This tutorial concerns a DUF1471 domain-containing protein from Enterobacterales and a small binder designed against it.

Target sequence: MRLKKFILPLLILGSYSVNSFAVRAVNSDEGLTKIGTISASGATTLSGLENRLALKAEERGASAYRIISAGGENRLYGVAVIYK
Starting binder, the first parent sequence: SRELARRILIRRMREAYRRAGRSEAEGERVANRMMDAILREGARTAEEIEDILNRVLDEAFGLDPEQENQETIILRVLHESGLVEEMAELLNQ

Structure prediction before any mutation:
Amino acid sequence: MRLKKFILPLLILGSYSVNSFAVRAVNSDEGLTKIGTISASGATTLSGLENRLALKAEERGASAYRIISAGGENRLYGVAVIYK
Amino acid sequence: SRELARRILIRRMREAYRRAGRSEAEGERVANRMMDAILREGARTAEEIEDILNRVLDEAFGLDPEQENQETIILRVLHESGLVEEMAELLNQ
């Protein structure tokens, strides 16, 4: 059986580039209370990855996120800890 | 197909748990919870599937800082394998 590799529709939400999230990126966990771990993939730029992680952090009610792992080349992924 | 998607998810989760130093049987149990949630919620896009996988895994690990590295290893293995996109393709057949 052959997998469909070109059938997934990509919905592009134009003008969704204005990112005024309530969450902030941090480099340390000092004074913060962990509320979970999130991840995202499929981004082609670092800023795209950060926007996806920030959105997920906000959806979870976080005030801050800290990226603890990132990788990939043409398709980036990231893992972040989120804080209240 | 749904059956194939479940078998692939189980295989990837078993490997991810083994690489994180955890039980493959535990990985299979979590994989089944992930697949059940995917089907129940009707997830079809890569983003929807990714969100469910992340939520179920985070629920399984909780907030223990000692287990944070293991959870990160698992998430890395899953993302590097292309699992999310592969499942989206299979579930939209």

Every structure here, and every gain, loss or tie, is a computer estimate and not a laboratory measurement.

Q: In the starting design, the binder's E80 sits in helix 4, where it hydrogen-bonds to the target's Y77 and packs against it. The first variant is E80P. How does it compare with the parent sequence?

A: It is inferior by the score, so E80 stays. P80 still rests against the target's Y77, but the hydrogen bond is gone, and the neighbors shift: the binder's T72 loses its packing on V79, and R76 its packing on Y77. Proline fits poorly within a helix, which may be why contacts at other positions suffer too.

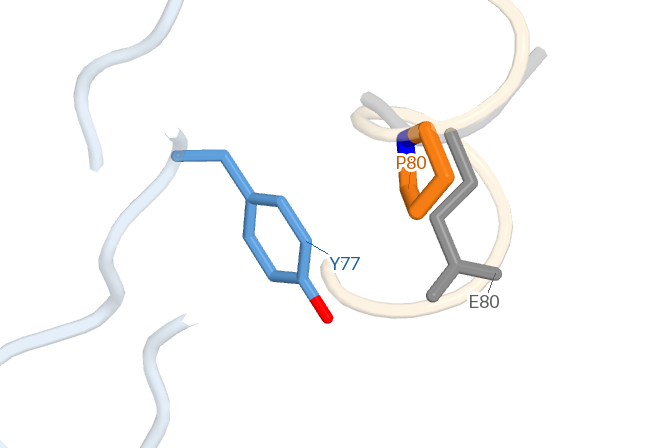
E80P in close-up, with the old side chain in gray, the new one in orange and the target's Y77 in blue. Only one of the repeated predictions is pictured each time, with dashes for its possible hydrogen bonds; the discussion ignores those that don't recur across predictions.

Q: H79, also in helix 4, is the binder's neighbor to several target residues at once. It hydrogen-bonds to S39 and S41 and packs on S39, A40, S41 and Y77. What happens with H79R?

A: This variant is far inferior by the score, and the parent sequence is unchanged. The model cannot settle on a trustworthy placement for the complex, so no new contacts can be read. A plausible reason is that arginine, longer and positively charged, does not fit a spot where histidine meets small residues and an aromatic ring.

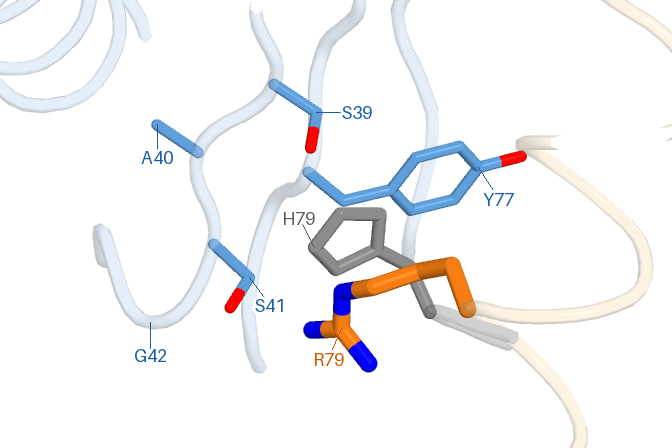
H79R beside the target's S39, A40, S41, G42 and Y77.

Q: Now helix 3. The binder's E50 forms a salt bridge with the target's K56, hydrogen-bonds to S41 through both its side chain and its backbone, and packs on A40. The replacement is E50V. Better or worse?

A: Far inferior by the score; E50 remains. The predicted pose is again too uncertain to interpret. Valine has neither charge nor hydrogen-bonding groups in its side chain, so it can replace neither the salt bridge nor the polar contacts, which probably accounts for much of the drop.

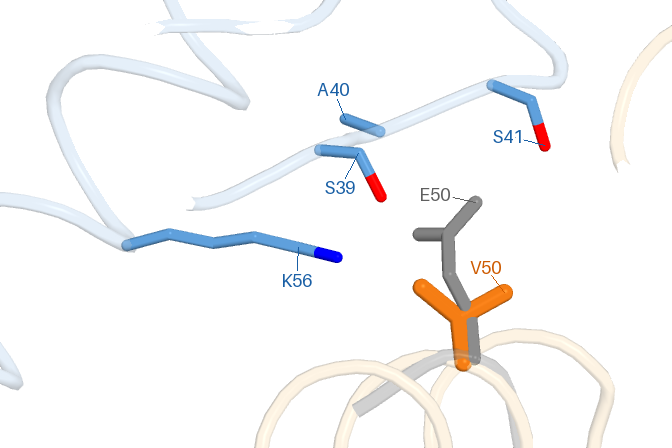
E50V, laid onto the earlier design's pose, near the target's S39, A40, S41 and K56.

Q: Next to it, the binder's D51 also pairs with the target's K56, although it lies close to E59, which carries the same negative charge. D51W removes both the attraction and the repulsion. Which matters more?

A: The variant is inferior by the score, and D51 is kept. With no dependable pose, the new side chain's surroundings are unknown. The result fits the idea that losing the attraction to K56 costs more than escaping E59 gains, though tryptophan's bulk could also contribute.

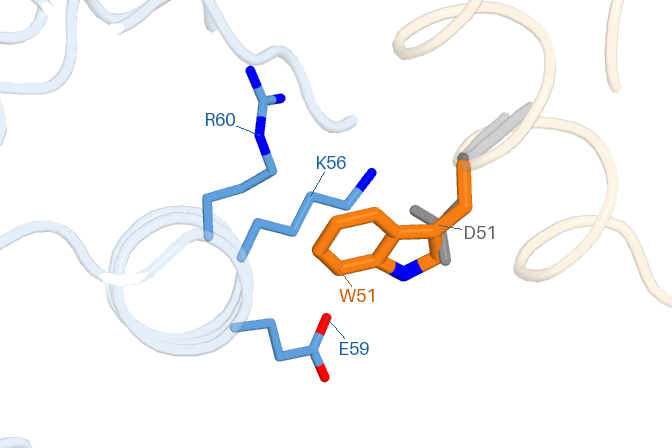
D51W, laid onto the earlier design's pose, near the target's K56, E59 and R60.

Q: E89 lies in helix 5 and makes no lasting contact with the target. The variant E89R reverses its charge. Does that register?

A: Hardly: the two sequences are level by the score, and the parent keeps E89. R89 finds no lasting partner on the target either. A side chain that touches nothing before or after the change would be expected to matter little.

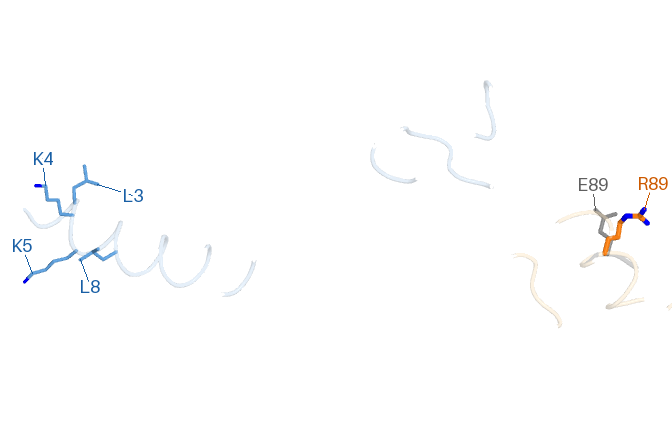
E89R, with the target's L3, K4, K5 and L8 drawn.

Q: Back in helix 4, the binder's T72 packs on the target's I68 and V79. T72A trims it to a smaller, nonpolar side chain. What is the effect?

A: This variant is superior by the score and becomes the new parent sequence. That is not obvious from the contacts: A72 keeps I68 but no longer reaches V79, while E80 loses its hydrogen bond to Y77 and E85 its packing on R75. One possible reason is that a small nonpolar residue suits this greasy neighborhood better than one carrying a hydroxyl group.

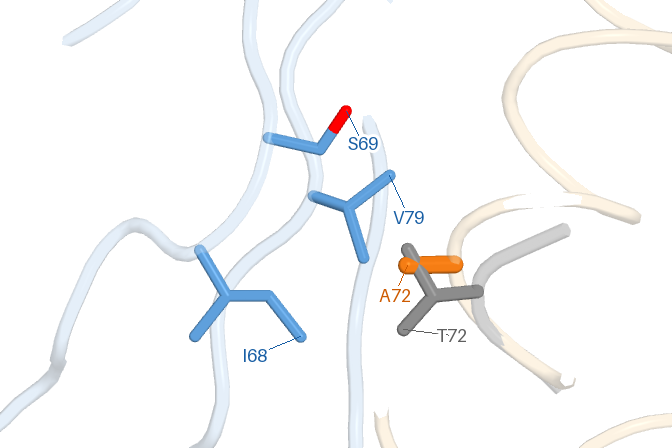
T72A facing the target's I68, S69 and V79.

Q: With T72A in place, attention turns to D58 in helix 3. It forms a salt bridge with the target's R60, hydrogen-bonds to the backbone of T37, and packs on G36 and T37. How does D58F fare?

A: It is far inferior by the score, so D58 stays. The model offers no reliable pose. Phenylalanine is large and uncharged, so it can neither pair with R60 nor make the hydrogen bond, a likely source of the loss.

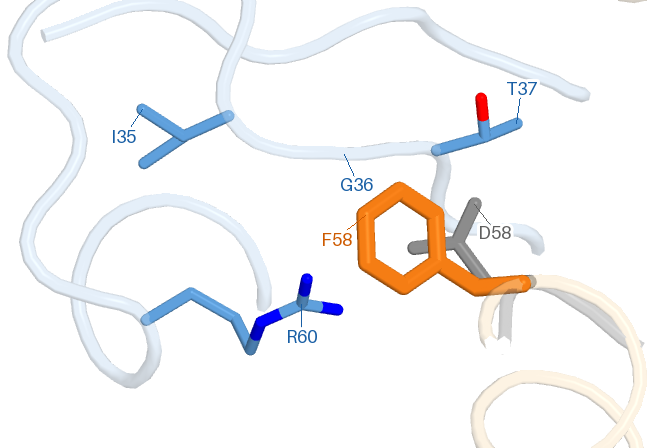
D58F, laid onto the earlier design's pose, near the target's I35, G36, T37 and R60.

Q: L63 sits in the loop between helices 3 and 4, packing on the target's K34 and I35. L63T puts a smaller, partly polar side chain there. Is it an acceptable substitute?

A: It comes out inferior by the score, and leucine is retained. T63 still packs on both K34 and I35, so the contact list alone does not explain the result. Threonine's smaller greasy surface may simply cover less of I35.

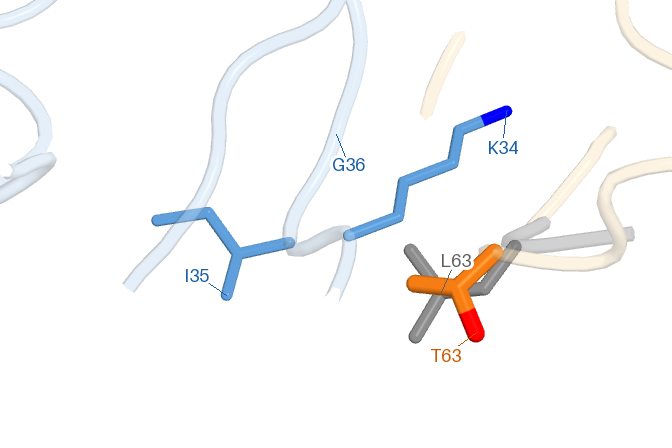
L63T beside the target's K34, I35 and G36.

Q: The binder's R76, in helix 4, packs on the target's Y77. R76I exchanges a long, charged side chain for a shorter, greasy one. Does the exchange pay?

A: No; the variant is inferior by the score and R76 remains. I76 packs on S69 instead of Y77. E80 regains a hydrogen bond to Y77, but the binder's E71 loses one to T37, and D58 and L63 each give up a packing contact. Isoleucine's shorter reach probably explains why Y77 is left behind.

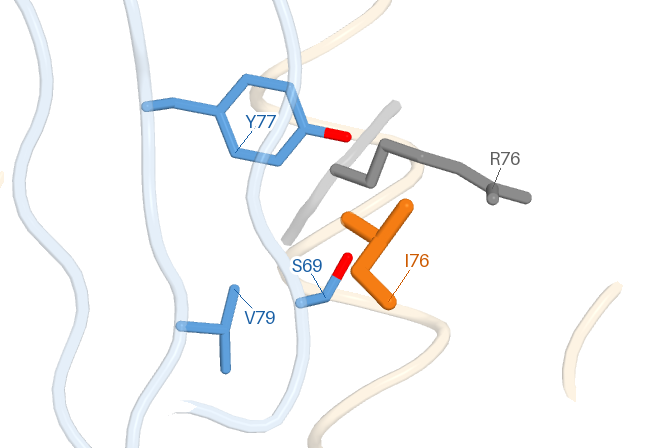
R76I near the target's S69, Y77 and V79.

Q: D51 returns, still holding its salt bridge with the target's K56. This time the replacement is D51V, far smaller than the tryptophan tried earlier. Does size make the difference?

A: The variant is far inferior by the score, and the parent sequence stands. Once more there is no pose worth reading. Since a bulky and a compact uncharged residue both fall short here, the missing negative charge is the simplest shared explanation.

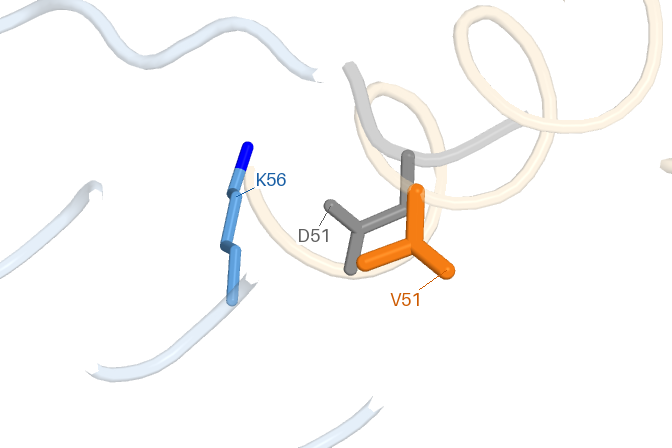
D51V near the target's K56.

Q: What if the side chain at loop position 63 grows instead of shrinking? The binder's L63 packs on the target's K34 and I35, and L63W offers a much larger aromatic surface.

A: The result is far inferior by the score, so leucine holds its place. W63 packs on K34 but loses I35. Nearby, N54 trades its hydrogen bond to the backbone of T37 for packing on S39, while E80 gains a hydrogen bond to Y77. Tryptophan is perhaps too bulky to settle here without disturbing its surroundings.

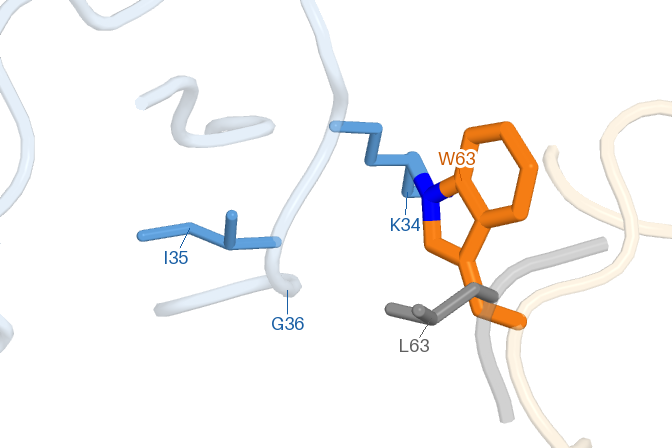
L63W beside the target's K34, I35 and G36.

Q: In the current parent sequence, the binder's E80 packs on the target's Y77 without a hydrogen bond. E80Q keeps nearly the same size and shape but drops the negative charge. What does that do?

A: This variant is superior by the score, and E80Q joins T72A in the parent sequence. Q80 still packs on Y77, and H79 adds packing on A40. The contacts change little, so the reason is uncertain; a neutral polar side chain may simply sit more comfortably against the aromatic ring than a charged one.

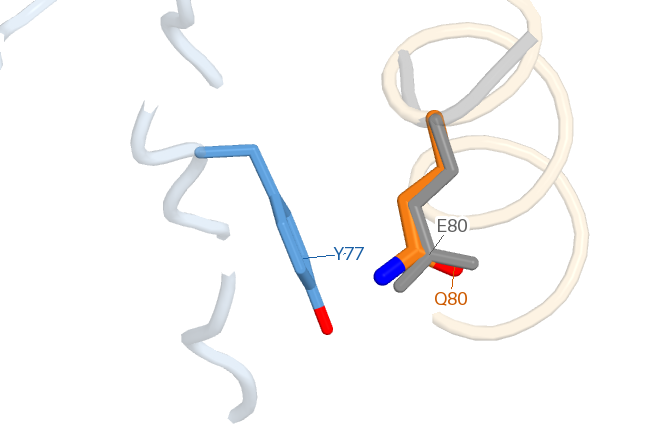
E80Q against the target's Y77.

Q: L63 once more, with its packing on the target's K34 and I35. L63A keeps the side chain nonpolar but cuts it short. Is being greasy enough?

A: Apparently not: the variant is far inferior by the score, and L63 is kept. A63 makes only slight contact with K34 and none with I35. Alanine is probably too small to fill the space leucine occupies.

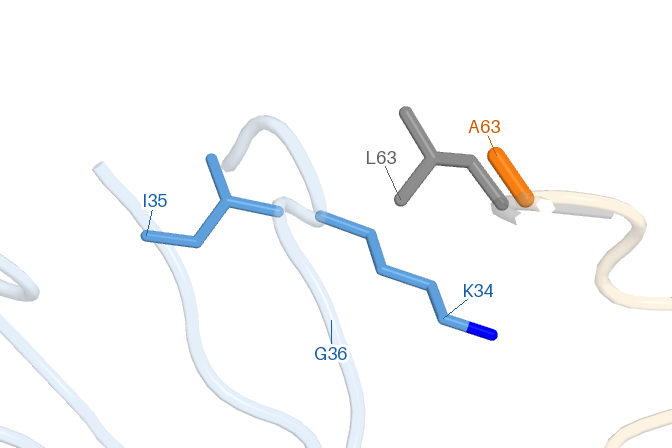
L63A beside the target's K34, I35 and G36.

Q: The binder's E71, in helix 4, hydrogen-bonds to the target's T37 and packs on it. E71V gives up the charge and the hydrogen bond for a compact, greasy side chain. Is that a good trade?

A: By the score it is superior, and E71V is carried forward with T72A and E80Q. V71 still packs on T37, though the hydrogen bond is lost. A likely reading is that nonpolar contact with threonine's methyl group is worth more here than a polar contact that requires a charged residue.

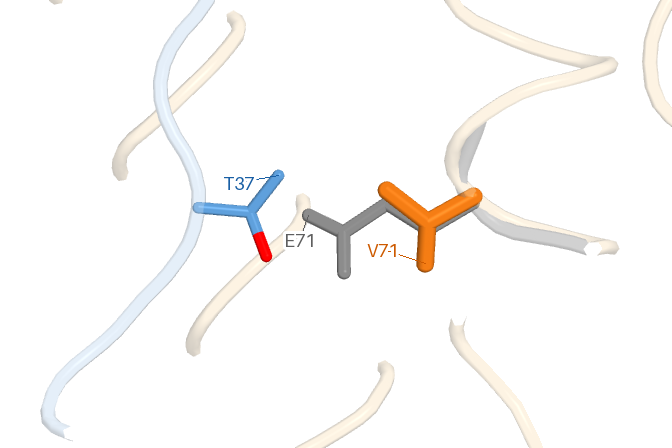
E71V facing the target's T37.

Q: E50 keeps its salt bridge with the target's K56, its hydrogen bonds to S41 and its packing on A40. Valine removed the charge; E50R reverses it. What follows?

A: The variant is far inferior by the score, leaving the parent sequence as it was. No believable pose emerges. Arginine would place a positive charge near K56, so repulsion probably replaces attraction.

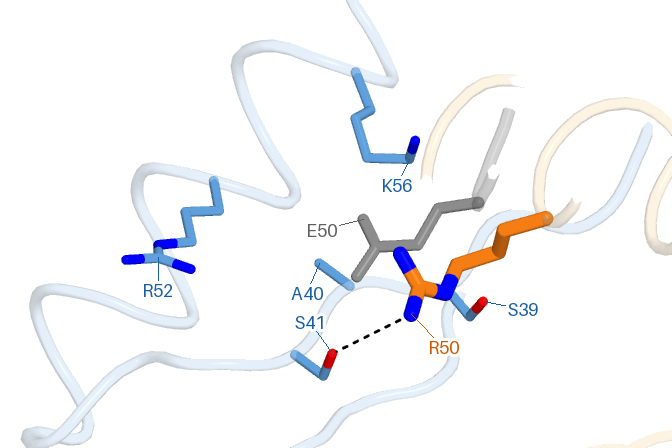
E50R near the target's S39, A40, S41, R52 and K56.

Q: The parent sequence now differs at three positions in helix 4. Does D58F read differently in this new setting? D58 still pairs with the target's R60, hydrogen-bonds to the backbone of T37 and packs on G36.

A: The verdict repeats: far inferior by the score, with no reliable pose, and D58 stays. The same inference holds, that a bulky uncharged ring cannot stand in for a small acid beside R60.

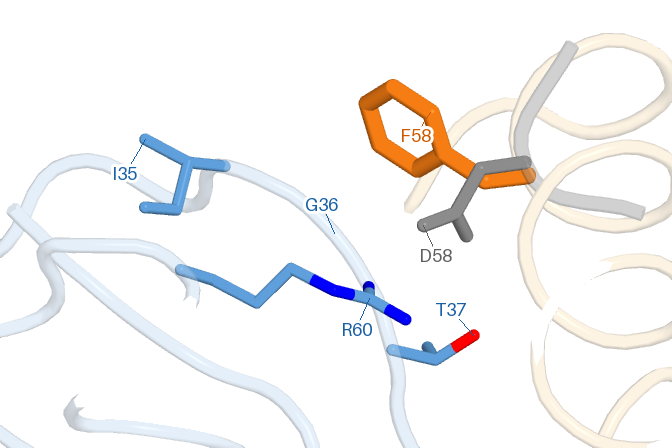
D58F, laid onto the earlier design's pose, near the target's I35, G36, T37 and R60, in the updated parent sequence.

Q: L63T also gets a second hearing in the updated parent sequence, where L63 packs on the target's K34 and I35 as before. Does threonine do any better?

A: It is far inferior by the score this time, a larger drop than in its first test, and leucine remains. T63 again packs on both residues, so the contacts do not explain the size of the fall; the loss of greasy surface is still only a plausible cause.

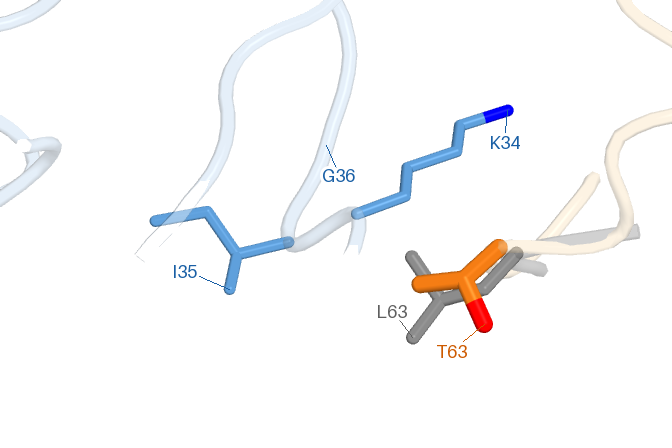
L63T beside the target's K34, I35 and G36, in the updated parent sequence.

The overall best is therefore the starting design with T72A + E80Q + E71V, far superior to the start by the score.

Final binder: SRELARRILIRRMREAYRRAGRSEAEGERVANRMMDAILREGARTAEEIEDILNRVLDEAFGLDPEQENQVAIILRVLHQSGLVEEMAELLNQ

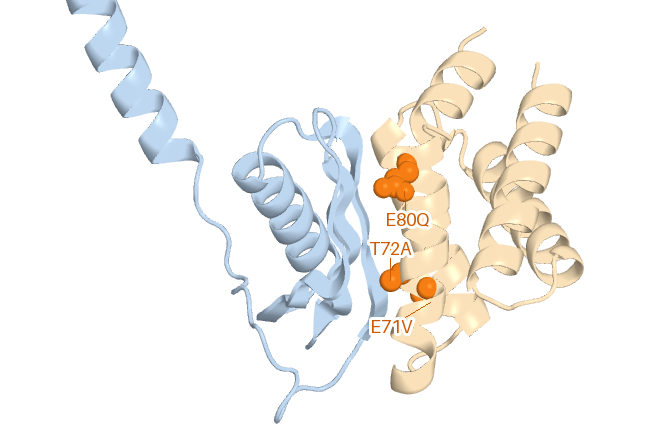
The whole final complex, with the target in pale blue, the binder in pale orange and the side chains that differ from the start as orange spheres.

What does this target want from a binder? The predictions favor acids in helix 3: E50 and D51 facing the target's K56, and D58 facing R60. Uncharged replacements lose at all three positions, and so does a reversed charge at 50. In the loop, position 63 favors leucine over anything tried that is smaller, larger or more polar. In helix 4, H79 is best left alone, and R76 is preferred to isoleucine beside Y77. The same helix favors small or compact nonpolar residues at 71 and 72, near T37 and I68, and a neutral glutamine at 80 against Y77, where proline is to be avoided. Position 89, away from the contacts, seems free to vary. The binder's N54, E68, L75 and E85 also touch the target in the final model, but none was changed, so their importance remains open.